Nanobody variants against an Aquimarina nuclear transport factor 2 family protein

The target is a nuclear transport factor 2 family protein from Aquimarina, or possibly one domain of it. The site spans helices, strands and adjoining loops.

Target sequence: MKNLEKEANRFLDILVAGDVNAVRDIWHPDGTLEFPFSPKGAWSVEGRDNIVDYFEDAFKRKTPEKFESQSALLMADGEHLFMEFKGYLENNKNEKYTNDYCVLFQFKDDKLFKFREFYNTLIREKYEGQ

Starting nanobody (VHH) sequence: QVQLVETGGGLVQPGGSLKLSCAASGSTSSIFLYGWYRQAPGKQRELVATMKRGKEPRSEDSVKGRFTISRDNAKNTVYLQMNSLKPEDTAVYYCNAKALLKTIVEYWGQGTQVTVSS

All structures and binding effects described here, however plausible, are computed rather than measured. Numbering is sequential along each chain and follows no antibody scheme. Edited residues belong to the binder, and their contact partners to the target. Each variant is built on and compared with the best design so far, called the reference.

1. L33K/K55R alters L33 in CDR1, which has no stable contact, and K55 in CDR2, which grazes target T63, E65 and E90 to N92. Swapping these in is predicted to give a stronger binder, which becomes the reference. K33 forms a salt bridge with target E65. R55 pairs with E65 and E90, hydrogen-bonds to the E90 backbone and rests against E90 and N92, while the backbone of binder E56 gains a hydrogen bond to N94. Better charge pairing with the target glutamates is the likely reason.

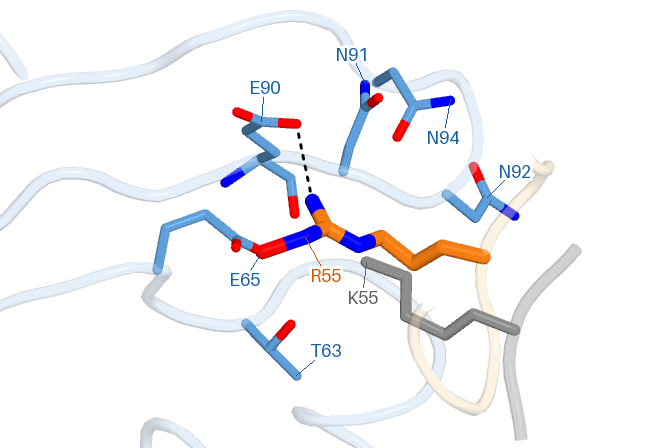
K55R, with the old side chain gray, the new one orange, and target residues including E65, E90 and N92 blue. Only one of the repeated predictions is pictured each time, with dashes for its possible hydrogen bonds; the description keeps to bonds found in a majority of the models.

2. F32Y/K52R changes F32 in CDR1, which lies against target V16 and A17, and K52 in CDR2, which pairs with E65 and hydrogen-bonds to T63 and the V16 and P64 backbones. Impaired binding is predicted to follow. Y32 keeps the packing, but R52 retains only the V16 and E65 links. Losing hydrogen bonds with nothing gained in return may explain the decline.

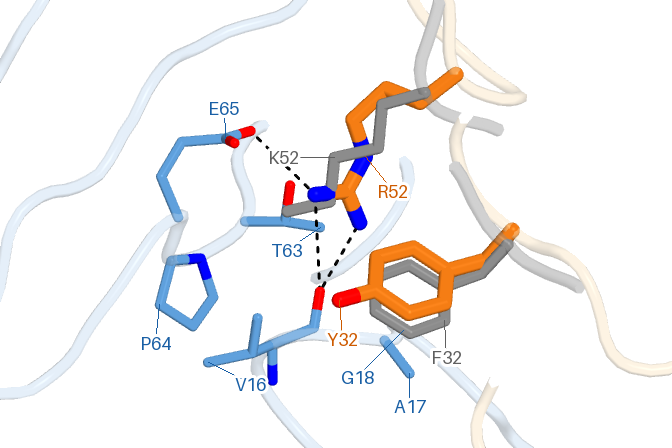
K52R and F32Y beside target V16, A17, T63, P64 and E65.

3. F32V/E56L replaces the ring on target V16 and A17, and the CDR2 glutamate whose backbone bonds to N94. The variant is predicted to bind far less strongly than the reference. No reliable binding geometry emerges. Valine may be too small to cover the helix surface, although E56L could also contribute.

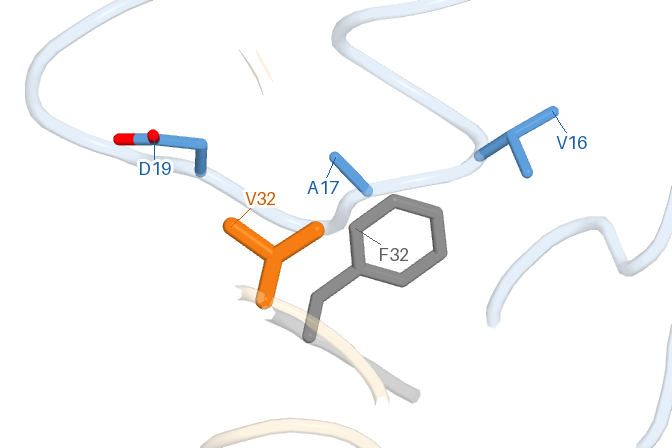
F32V near target V16, A17 and D19.

4. F32Y/R55Y edits the same ring and the arginine paired with target E65 and E90. In a word, the prediction is worse. Y32 touches only A17. Y55 lies against K62, T63 and N92 and hydrogen-bonds to F59 and T63, but the arginine's salt bridges and the bond from binder E56 to N94 disappear. Neutral contacts seem a poor substitute for charge pairing here.

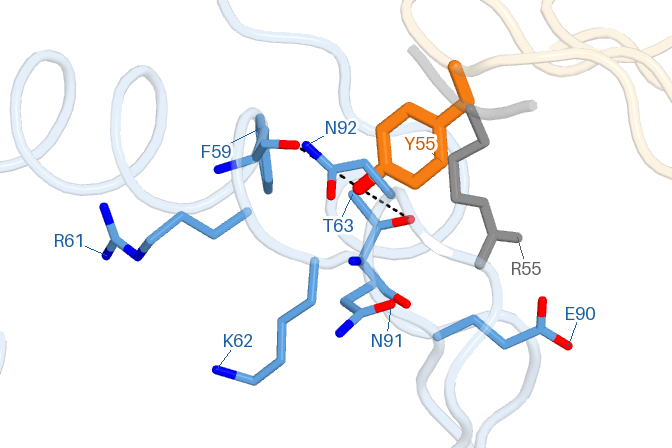
R55Y among target F59, K62, T63, E90 and N92.

5. K52R/L100P alters the lysine linking target V16, T63, P64 and E65, and the CDR3 leucine seated on D13, I14, A17 and D19. The edits render the modelled binder far less sticky. Its placement is uncertain, but proline may both reduce packing and distort the loop.

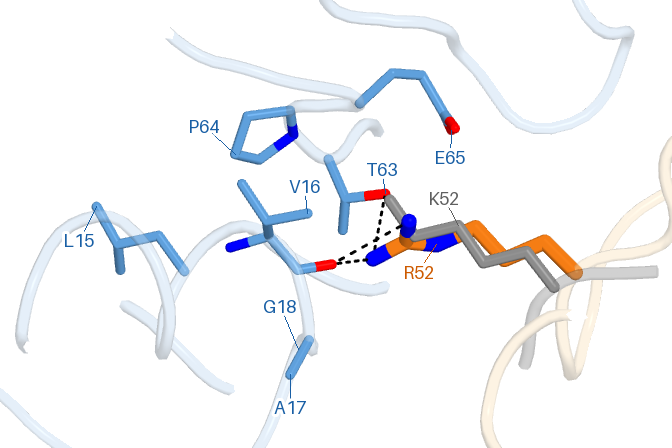
K52R near target V16, T63, P64 and E65.

6. K52W/R55H replaces basic residues that pair with target E65 and, for R55, also E90. The swap is expected to leave a much weaker binder. W52 lies across T63, P64, E65 and E90, while H55 touches T63 and bonds to the E90 backbone. Binder L101 and K102 gain backbone bonds to target R10, and binder E56 loses its bond to N94. The missing salt bridges probably outweigh the added contacts.

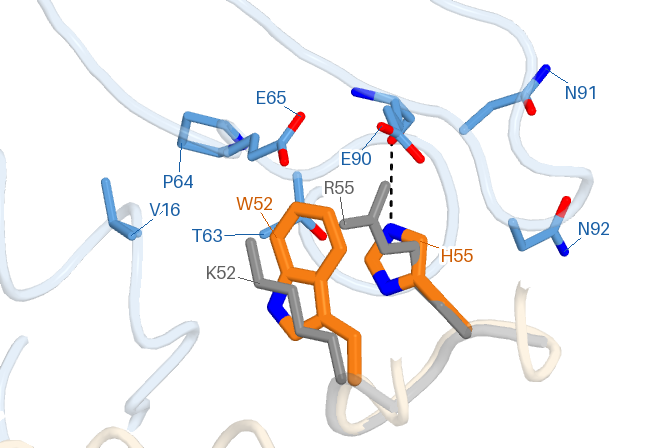
R55H and K52W beside target T63, P64, E65 and E90.

7. F32Q/G54T changes the ring covering target V16 and A17, and a CDR2 glycine that only brushes N92. A large impairment of binding is predicted. The complex is too uncertain to assign contacts, though polar glutamine plausibly suits those nonpolar side chains poorly.

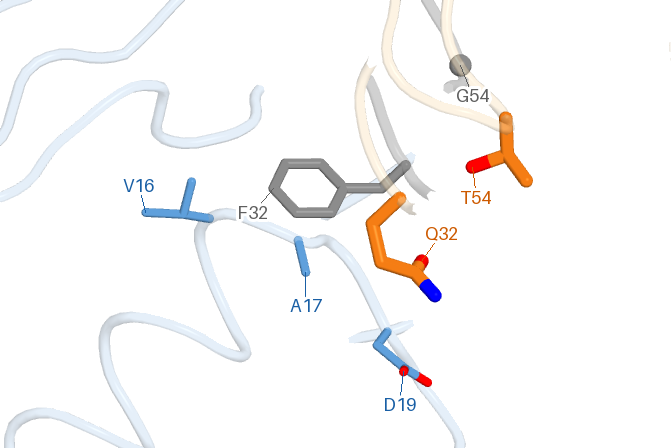
F32Q and G54T with target V16, A17 and D19.

8. G54D/L100I edits the glycine near target N92 and the leucine on D13, I14, A17 and D19. Predicted binding is far weaker than for the reference, with no dependable pose. Aspartate may be repelled by the acidic site, or isoleucine's branching may fit the helix badly. The effects cannot be separated.

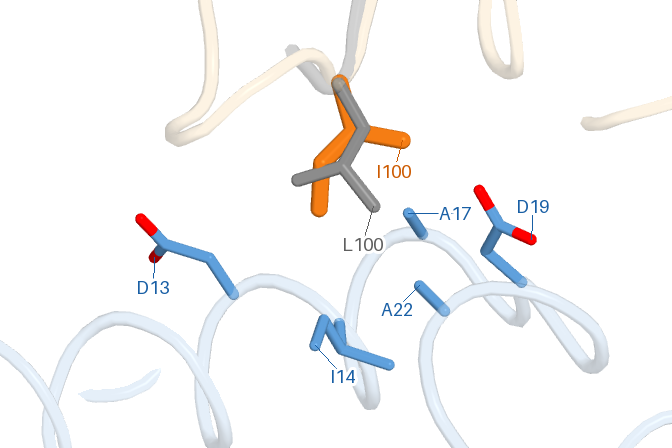
L100I beside target D13, I14, A17 and D19.

9. R55L/R58P removes CDR2 arginines that pair with target E90. R55 also reaches E65, while R58 sits near the like charge of K96. The computed verdict is much worse. L55 rests on K62, N91 and N92, and P58 makes no lasting contact. Backbone bonds form from binder L101 and K102 to target R10, but those from binder E56 to N94 and binder I104 to D13 are lost. Removing positive charge is a likely cause.

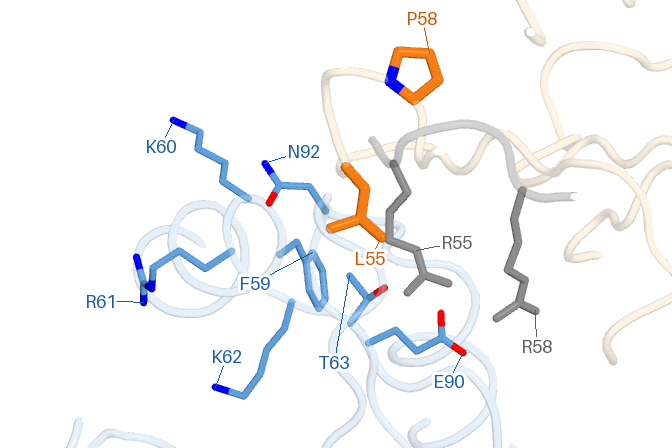
R55L and R58P with target K62, T63, E90 and N92.

10. K52Q/L100K neutralizes the lysine paired with target E65 and puts a charge in place of the leucine covering I14 and A17. Against the reference, the computed outcome is strongly negative for binding. No trustworthy arrangement is found, perhaps because charge pairing and hydrophobic packing suffer together.

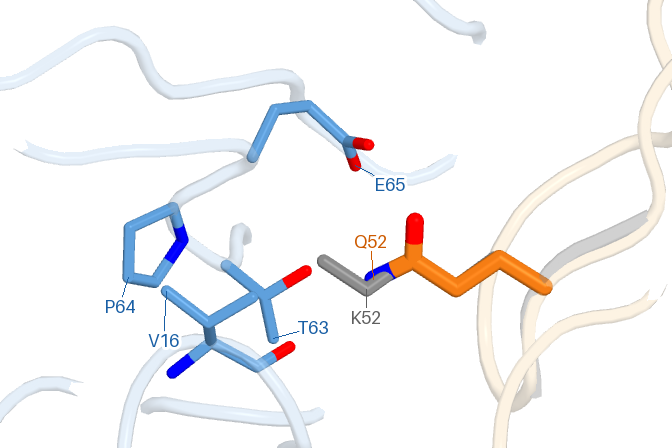
K52Q, overlaid on the earlier design's pose, with target V16, T63, P64 and E65.

11. F32L/R55Y replaces the ring on target V16 and A17 and the arginine bridging E65 and E90. These edits make the modelled binder hold the target far less well. Its contacts are unresolved, but reduced nonpolar coverage may compound the loss of charge.

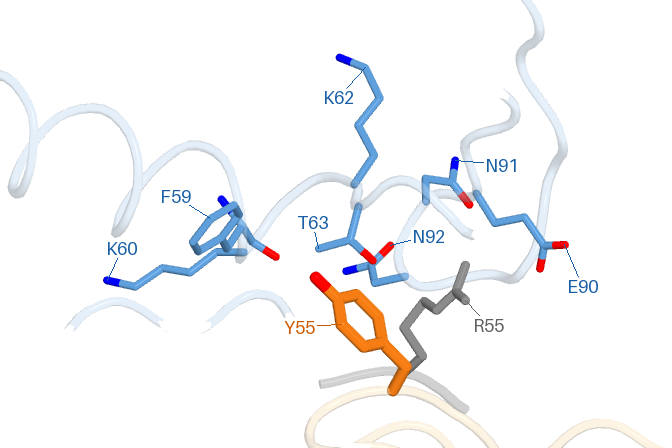
R55Y, overlaid on the earlier design's pose, with target F59, T63, E90 and N92.

12. R53L/L100A alters a CDR2 arginine that hydrogen-bonds to the target A17 backbone, and the leucine resting on and around A17. The exchange is predicted to leave a far weaker binder, without a settled pose. A leucine side chain cannot donate that bond and alanine covers little surface, so either edit could be responsible.

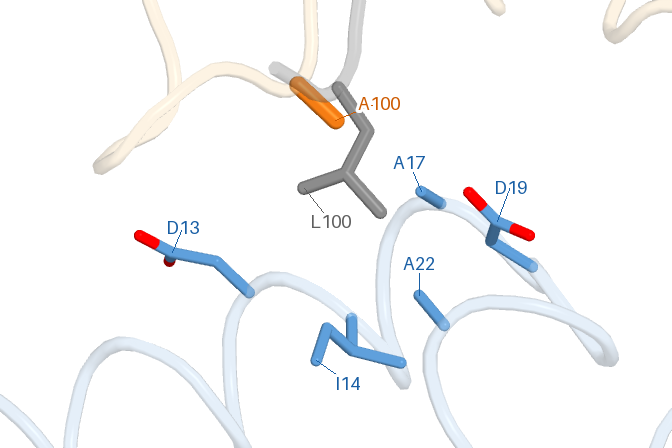
L100A beside target D13, I14, A17 and D19.

13. F32L/G54V changes the ring against target V16 and A17 and the glycine skirting N92. What follows is a large predicted impairment. No contacts can be assigned with confidence, but the result resembles the other variants lacking an aromatic residue at position 32.

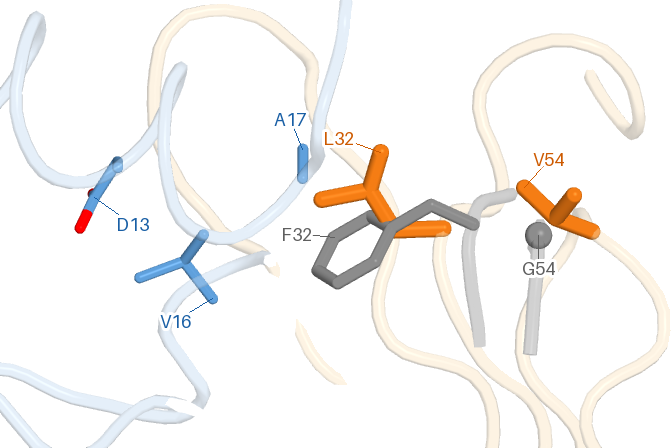
F32L and G54V, overlaid on the earlier design's pose, with target D13, V16 and A17.

14. K52R/G54Y edits the lysine linking target V16, T63, P64 and E65, and the glycine near N92. The variant is predicted to bind more strongly than the reference and replaces it. Y54 hydrogen-bonds to the G18 backbone and nestles against G18, F59, K60 and T63, while binder E56 gains packing with K93. R52 keeps only the V16 backbone bond in this model, and binder R55 loses its E90 backbone bond. The surface newly covered by tyrosine probably outweighs these losses, although neither edit is tested alone.

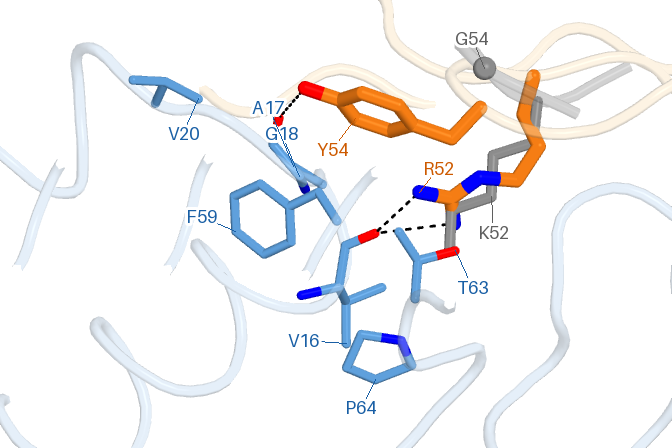
K52R and G54Y among target V16, G18, F59 and T63.

15. F32W/R55H enlarges the ring on target V16 and A17 and replaces the arginine now engaging T63, E65, E90 and N92. In short, the prediction is much worse. W32 preserves the packing, and H55 hydrogen-bonds to T63, N91 and N94 but forms no salt bridge. Binder R52 and R53 gain hydrogen bonds, while Y54 loses its packing on T63. Added hydrogen bonds apparently fail to replace the charge, and tryptophan's bulk may also matter.

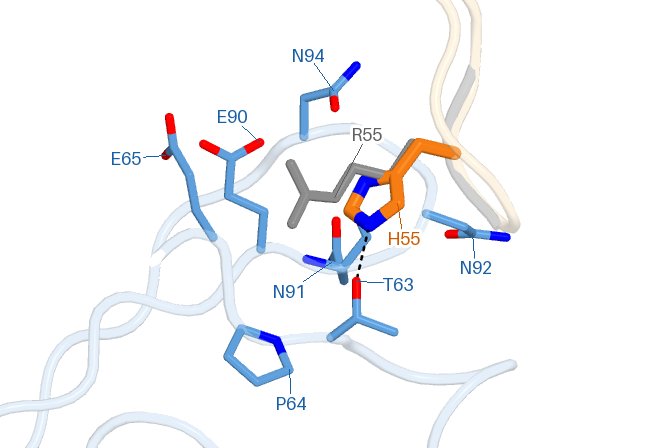
R55H among target T63, E65, E90, N91 and N94.

16. R53F/Y54F removes the groups that hydrogen-bond to the target backbone at A17 and G18. Relative to the reference, the computed effect on binding is strongly negative. F53 has no persistent contact, and F54 touches only K60. Those bonds may help seat the loop and hold the ring in place.

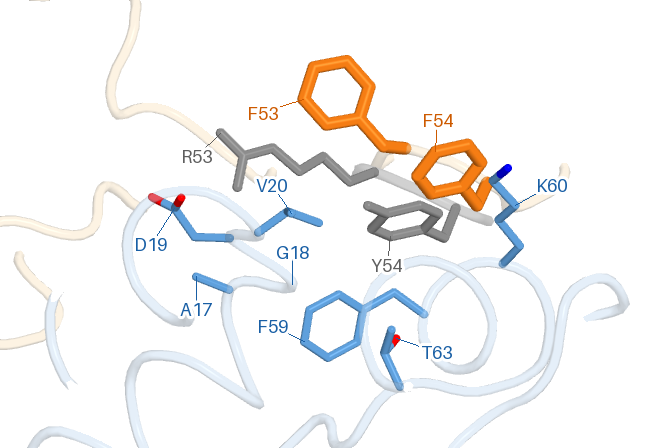
Y54F and R53F near target A17, G18, F59, K60 and T63.

17. Y54V/L100I replaces the tyrosine against target G18, F59, K60 and T63, and the leucine on D13, I14, A17 and D19. The edits render the modelled binder much less adherent, and its placement is unreliable. Valine lacks tyrosine's reach and hydroxyl, and isoleucine may again fit poorly.

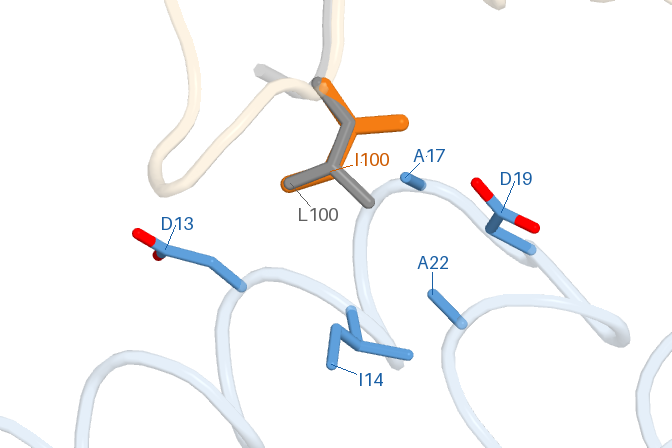
L100I with target D13, I14, A17, D19 and A22.

18. F32Y/R58K alters the ring on target V16 and A17 and an arginine that now only leans on N94. Swapping these in is predicted to give a stronger binder, which becomes the reference. Y32 and K58 keep the same partners, and the backbone of binder L101 gains a hydrogen bond to target R10. The local contacts do not explain the gain. F32Y also occurs in variants 2 and 4, so its own contribution remains unclear.

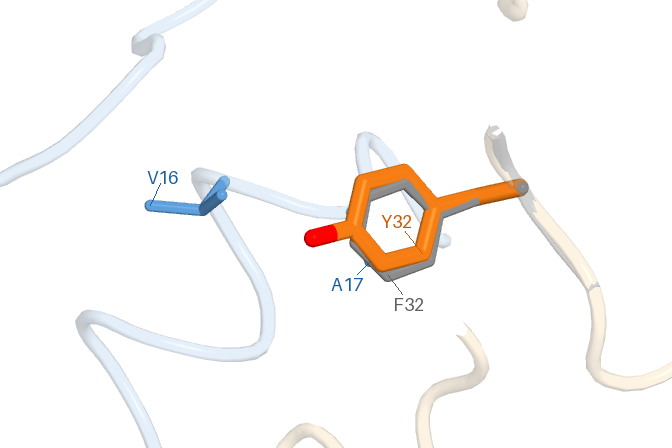
F32Y beside target V16 and A17.

The best design is variant 18, which carries F32Y/L33K/K52R/G54Y/K55R/R58K. It is predicted to bind far better than the starting nanobody, and its interface is modelled with confidence.

Final sequence: QVQLVETGGGLVQPGGSLKLSCAASGSTSSIYKYGWYRQAPGKQRELVATMRRYREPKSEDSVKGRFTISRDNAKNTVYLQMNSLKPEDTAVYYCNAKALLKTIVEYWGQGTQVTVSS

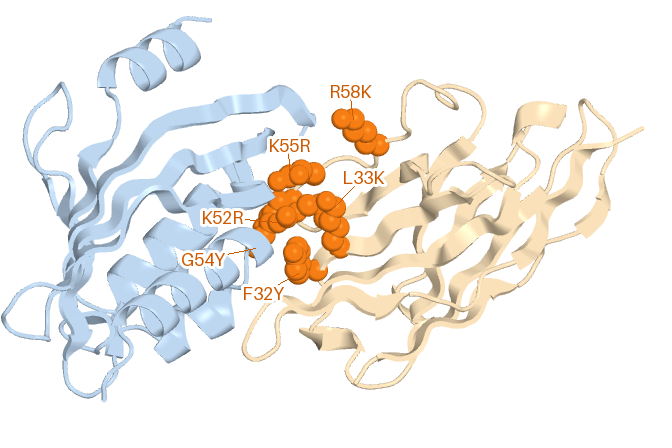
The final complex, with the target pale blue, the binder pale orange and side chains that differ from the start as orange spheres.

The predictions favor positive charge facing target E65 and E90. In the final model, binder K33, R52 and R55 pair with E65, and R55 also reaches E90. They also favor hydrogen-bond donors facing the target backbone from V16 to G18, supplied by binder R52, R53 and Y54, with the tyrosine ring extending onto target F59, K60 and T63. Along the helix bearing target V16 and A17, the preferred cover is phenylalanine or tyrosine at binder position 32 and leucine at 100, supported by I104. Binder E56 and K58 add contacts around target N94, and the CDR3 backbone bonds to target R10.

Because the edits come in pairs, these preferences are inferences. With that limit, the predictions argue against replacing R55 or L100, placing a nonaromatic residue at 32, removing the charge at 52, or stripping the hydrogen-bonding groups from 53 and 54.